User: How does this starting minibinder sit on its target, the putative damage-inducible protein DinB?

Target: MLAQTDYSAWATRLVLDVCSQLTPEQLDSELGASHSSVLRTLRHIHDGERVWLRRLIEVDNVRLPPGPAPEHSFELIVQSWPELWRGYREWIEAASEDELTEEISTLLPSTVLAGGAELRVPRWQIVLHAVNHSTFHRGQIITMLRSLGVTPPATDLTFYCLTL

Starting binder: SYGPRAAFLTDEQLDRLDAYADAVAKGEEPNTDEAIARFAESLGTEDPDRAEDIIADLVIFSEDAYDAR

Structure prediction before any mutation:
């Protein structure tokens, strides 16, 4: 768990460092028939990581969500992201086996399944999903960077493991 | 159904909430904390903070569903 979330933070930092060299026009550029700019993809990754960290910390209506999320500008999501990485690290370091296997409620919208749905999933699956979701969307950003003529970073897990 | 986590909402409130999350995911409504909080207050629920929490879950999955299309 910890190695996977530390990998995700490392890979995201590398992507952000490259993205910090983009102009506002490049960040907002629509680069596909069905979506999406570098900035919107970064916002989506950040929003997902924030929502799922709240699920790990908060159990079934026990806690209110954190205060207002950072605004969706590139600078603000870059500034706020280390707090998310620390949150995942701290929670995983403190979590018991019972907490990792405890099932929590995940809600699916009607756009995914008619009438919507509740799924009960163990917390370890939320952690794994957050890592895999961010990895998937970083792959989209790498493709967008190439379309902009920008050299993307090498973010393979093996490269992270070499730094250990 | 959305189960016990959404039991404080009427069926009408749930339908409005689900439609709103879909609109946010499509970019038809702003995806900002202020806009989402304003919508949650407008539902007339006893617990608008829990409604916001549900909206946040739904928006992320709706965005991914549209991304896959």

Model: All structures and outcomes here are computed, with no experimental confirmation. The binder's helix 3 lays I54, L58 and F61 against the target's T106–P109 stretch and I60 against its D47, G48 and W52, while binder D64 hydrogen-bonds to target H44, H133 and H137. The binder's N-terminal loop reaches target S105–E118.

User: The first trial makes the binder substitutions S1->E, R5->Q and R69->Y. S1 pairs backbones with target G116 and E118, R5 contacts R55, S105 and L107, and R69 hydrogen-bonds to T111. What happens?

Model: Predicted binding is much weaker. E1 loses the backbone pairing, Q5 keeps only L107, and Y69 finds no lasting partner. Any of these losses could matter.

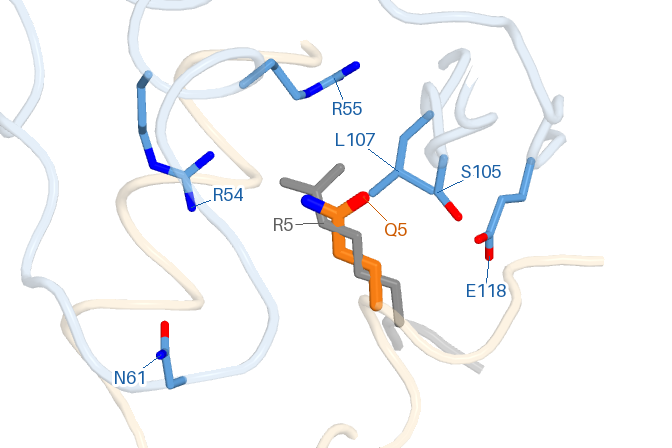
R5->Q near target R55, S105 and L107, with the old side chain gray, the new one orange and target residues blue. Only one of the repeated predictions is pictured each time, with dashes for its possible hydrogen bonds; only those that persist from model to model count as bonds in the text.

User: What about R5->H alone, at that same contact with target R55, S105 and L107?

Model: Predicted affinity is lower. H5 rests on S105 and L107 but loses R55 and the hydrogen bond to S105. Binder S1 and Y2 also lose contacts, suggesting a loosened loop.

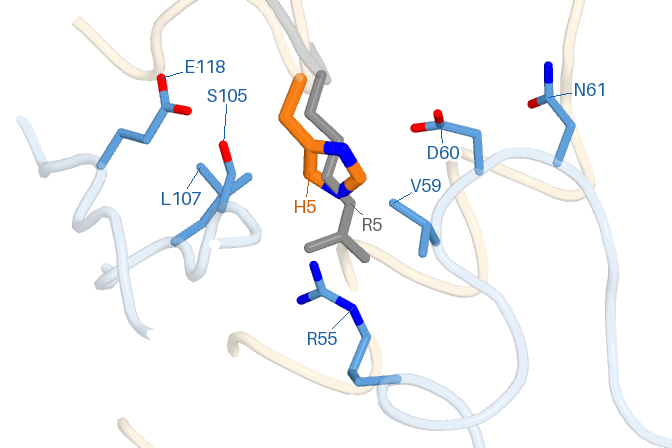
R5->H near target R55, S105 and L107.

User: And R5->Y in that spot?

Model: Predicted binding is about the same, so the start remains the incumbent. Y5 lies against target R55 and L107. Keeping that packing without the like-charge repulsion may offset the backbone bonds that binder S1 loses.

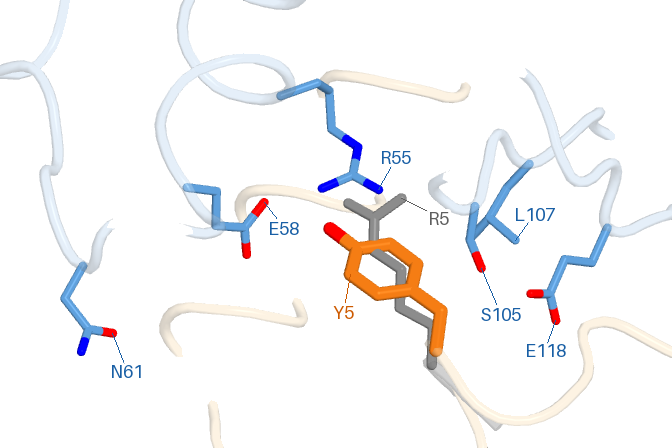
R5->Y near target R55 and L107.

User: In helix 3, L58 nestles against target L107, L108 and P109. How does L58->E fare?

Model: The modelled interface deteriorates sharply, and no reliable pose emerges. Burying a carboxylate against this nonpolar patch probably costs too much.

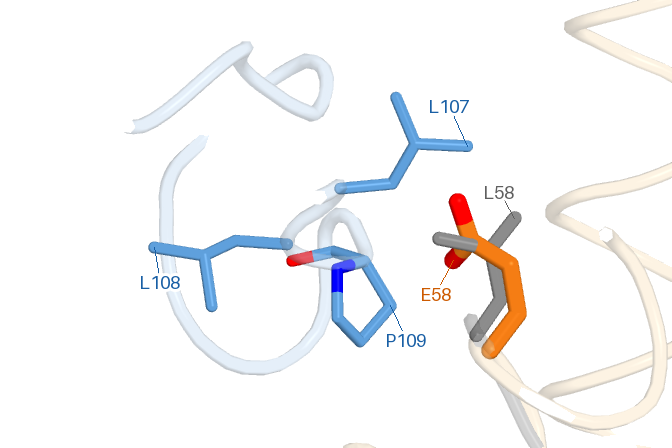
L58->E near target L107, L108 and P109.

User: Next come Y2->L and S62->F. Y2 contacts target L107, P109, S110 and G116, and S62 hydrogen-bonds to T111.

Model: Predicted binding is weaker. L2 makes no stable contact, binder S1 loses its backbone pairing, and F62 trades the hydrogen bond for packing on target P109. The tyrosine may anchor the loop, though either substitution could be responsible.

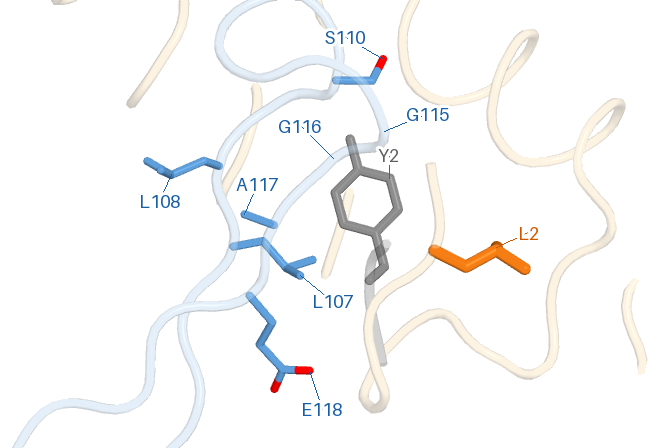
Y2->L near target L107, S110 and G116.

User: What of A56->Y with F61->I? A56 grazes target V51, while F61 sits on T106, L108 and P109.

Model: The modelled interface improves, making this the incumbent. Y56 only brushes target R50 and V51, and I61 keeps L108 and P109. The contacts do not explain the gain, and neither substitution can take sole credit.

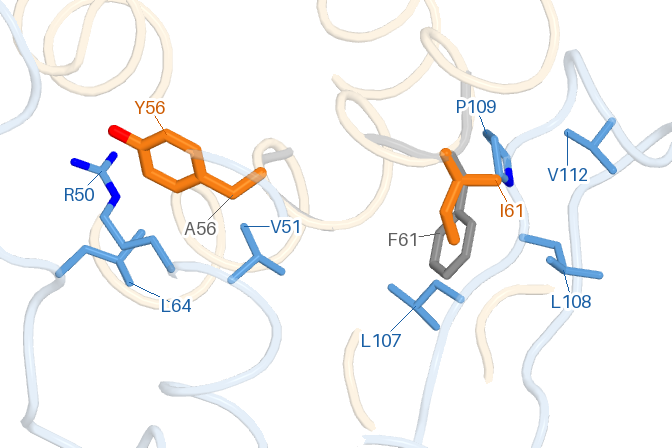
F61->I and A56->Y near target R50, V51, L108 and P109.

User: Now S1->Q, P4->K and I61->F. S1 pairs backbones with target G115, G116 and E118, P4 skims E118, and I61 meets L108 and P109.

Model: Predicted affinity drops. Q1 pairs only with E118, K4 hardly reaches it, and F61 regains T106. Reduced backbone pairing or the bulkier ring could be the cost.

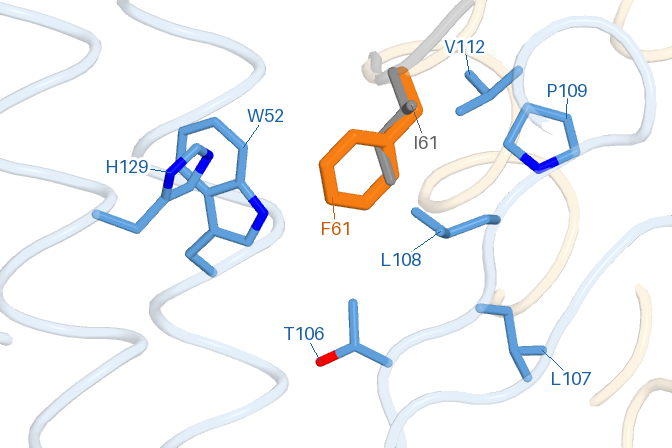
I61->F near target T106, L108 and P109.

User: What does P4->K do by itself, where proline just skims target E118?

Model: Predicted binding is stronger, and K4 joins the incumbent. It forms a backbone hydrogen bond to E118, and binder R5 gains a bond to target S105. Unlike proline, lysine has a backbone NH to donate, which may help secure the loop.

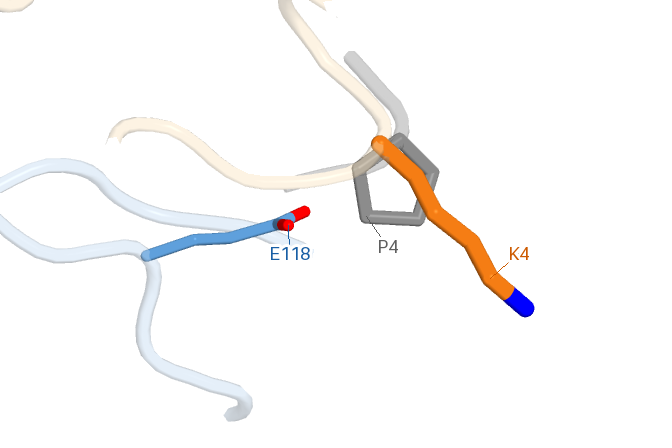
P4->K beside target E118.

User: I61 now rests on target P109. How about I61->L?

Model: Predicted affinity is lower. L61 adds L108, but binder R5, D64 and D67 each lose a contact. Leucine's different branching may shift how the helix sits.

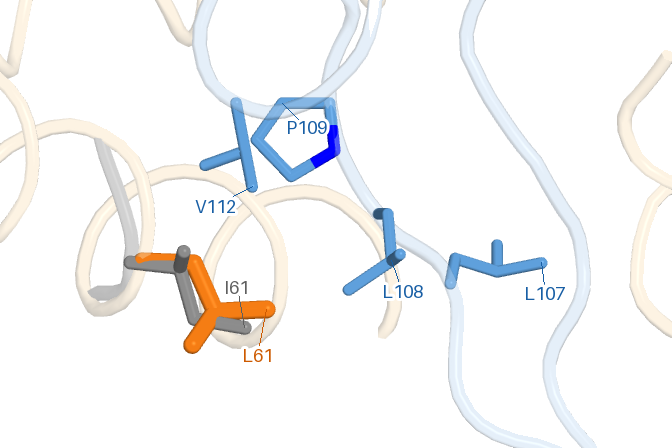
I61->L near target L108 and P109.

User: Suppose I61->L comes with D33->N and I60->L. Helix 2's D33 forms a salt bridge with target R50 and touches A69, while I60 meets H44, D47, G48 and W52.

Model: The modelled interface deteriorates. N33 loses the salt bridge, L60 adds V51, L61 adds L108, and binder K4 loses its bond to target E118. Since I61->L is unfavorable alone, this says little about the other two.

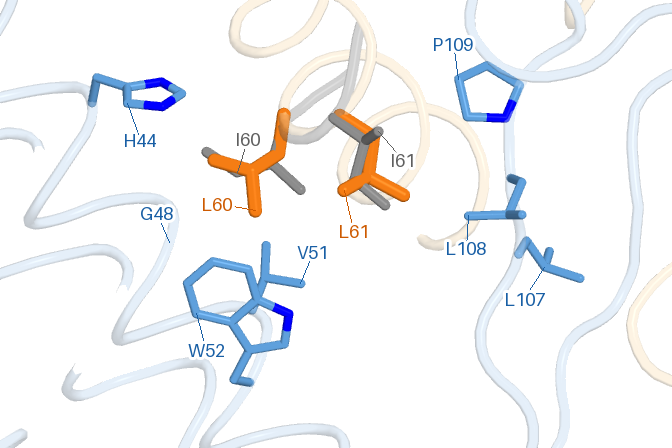
I60->L and I61->L near target H44, V51, W52, L108 and P109.

User: Then Y2->V, N31->E and I60->N? Y2 lies along target L107, P109 and G116, N31 brushes R43, D47 and H72, and I60 sits by G48 and W52.

Model: Predicted binding is far weaker, and the pose shifts. V2 moves to target I104, E31 grazes P70, and N60 hydrogen-bonds to H44 instead of packing. Removing bulky side chains at separate anchors plausibly unseats the binder.

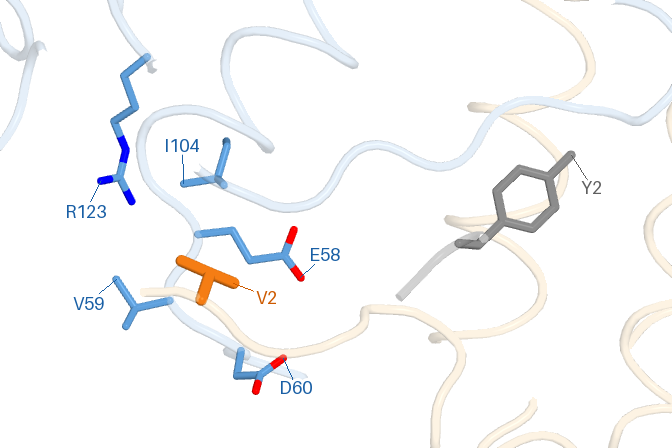
Y2->V near target E58, V59 and I104, with the old binder laid onto the new pose.

User: What about only N31->Y, at that faint contact with target R43, D47 and H72?

Model: Predicted affinity falls. Y31 hydrogen-bonds to R43 and D47 and leans on P70, yet binder S1, Y2 and K4 lose contacts. The local gain may come at the N-terminal loop's expense.

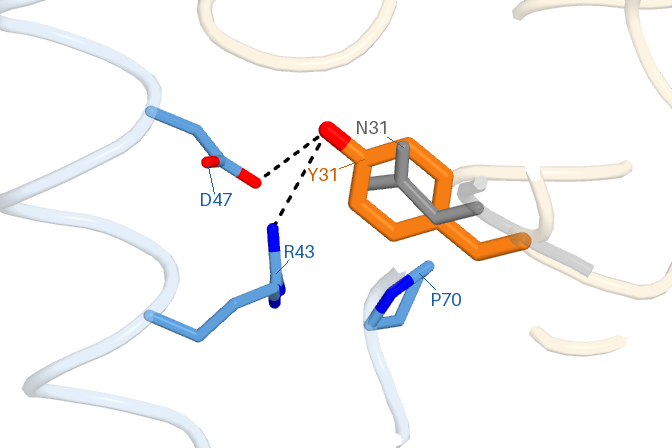
N31->Y near target R43, D47 and P70.

User: Consider D57->S with I61->T. D57 forms a salt bridge with target R55 and touches L107, and I61 rests on P109.

Model: The modelled interface deteriorates greatly. S57 keeps only a hydrogen bond to R55, while T61 still meets P109. Losing the charge pair and putting a hydroxyl beside a nonpolar surface could both contribute.

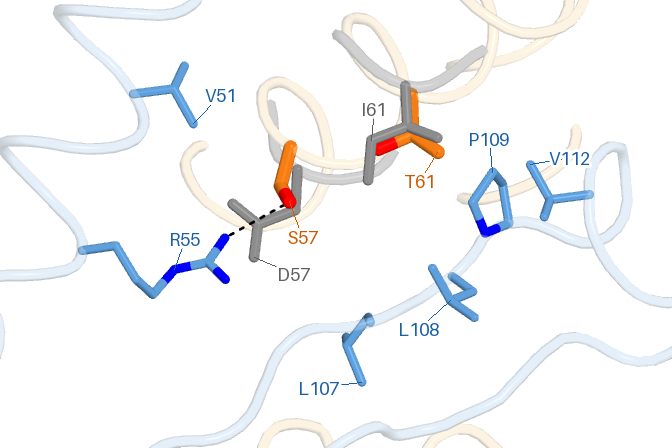
I61->T and D57->S near target R55, L107 and P109.

User: And Y2->N, L58->Y and I60->R? Y2 and L58 share target L107 and P109, and I60 lies against H44, D47, G48 and W52.

Model: Predicted binding is much weaker, with no dependable pose to inspect. Lost packing at position 2, crowding at 58 and buried charge at 60 are all possible causes.

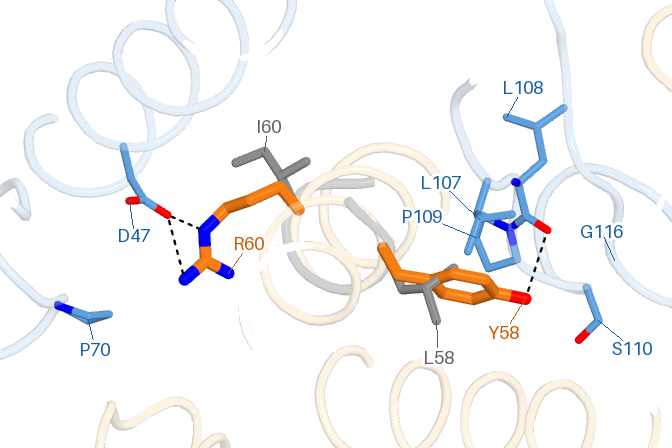
I60->R and L58->Y near target D47, L107 and P109.

User: How do Y56->I, D64->N and Y66->F fare? Y56 contacts target V51, D64 hydrogen-bonds to H35, H44, H133 and H137, and Y66 lies on T111.

Model: Predicted affinity is far lower. I56 only grazes V51 and R54, N64 keeps its histidine bonds except to H35, and F66 stays on T111. These modest changes hardly explain the drop. The histidines may prefer a carboxylate, but that substitution is not isolated.

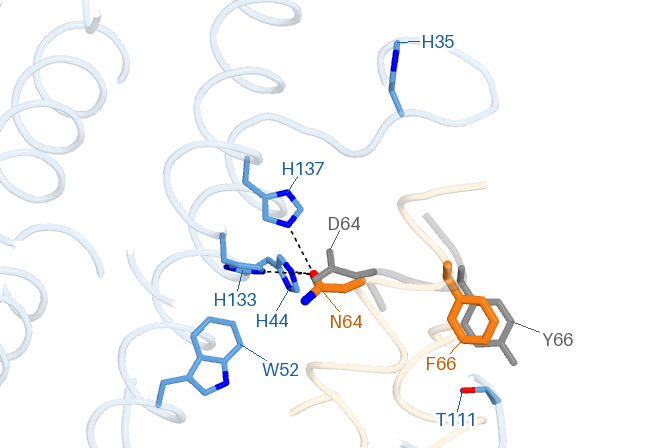
D64->N and Y66->F near target H35, H44, T111, H133 and H137.

User: What about D33->N, D57->E and I60->L? D33 pairs with target R50, D57 with R55, and I60 sits by G48 and W52.

Model: Predicted binding is stronger, and all are carried forward. N33 hydrogen-bonds to target G67's backbone, and L60 adds V51. E57 keeps the R55 salt bridge and L107 packing while gaining V51 and a bond to L107's backbone. Glutamate's extra reach may help, although the gain belongs to the set.

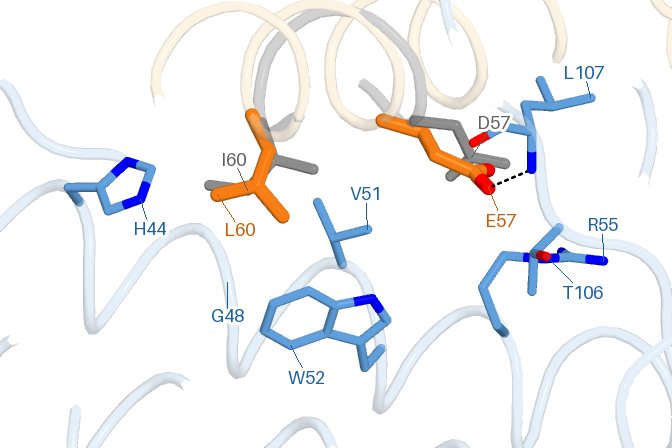
I60->L and D57->E near target V51, W52, R55 and L107.

User: Which design is best overall?

Model: This last incumbent, carrying P4->K, D33->N, A56->Y, D57->E, I60->L and F61->I. Its modelled interface is confident, and its predicted binding is far stronger than the start's.

Final binder: SYGKRAAFLTDEQLDRLDAYADAVAKGEEPNTNEAIARFAESLGTEDPDRAEDIIYELVLISEDAYDAR

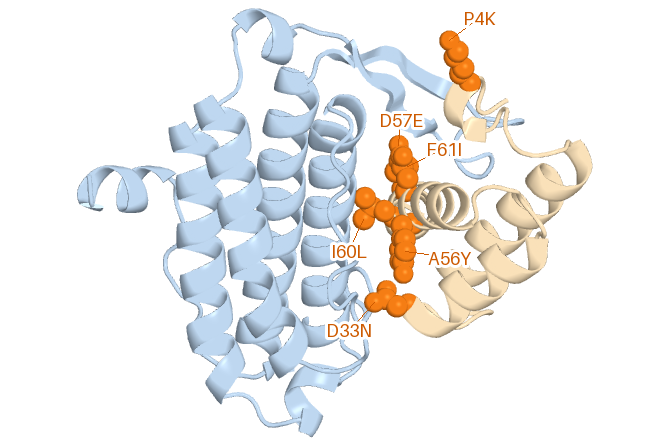
The final complex, with the target pale blue, the binder pale orange and side chains that differ from the start as orange spheres.

User: So what does this target want from a binder?

Model: The predictions favor nonpolar helix 3 side chains against the target's L107–P109 patch: leucine at binder position 58, and isoleucine rather than leucine at 61. They also favor an aliphatic residue at 60 beside target V51 and W52, an acid at 57 for R55, and aspartate at 64 among the histidines, though those preferences come from combined substitutions.

In the binder's N-terminal loop, they favor keeping S1 and Y2, with lysine rather than proline at 4 for a backbone bond to target E118. At 5, arginine and tyrosine do about equally well, and histidine does worse.

They disfavor a charge at 58 and, less certainly, polar residues at 60 or 61 and smaller ones at 2. Extra contacts are no guarantee: tyrosine at 31 adds bonds, yet the loop loses some of its hold and predicted affinity falls.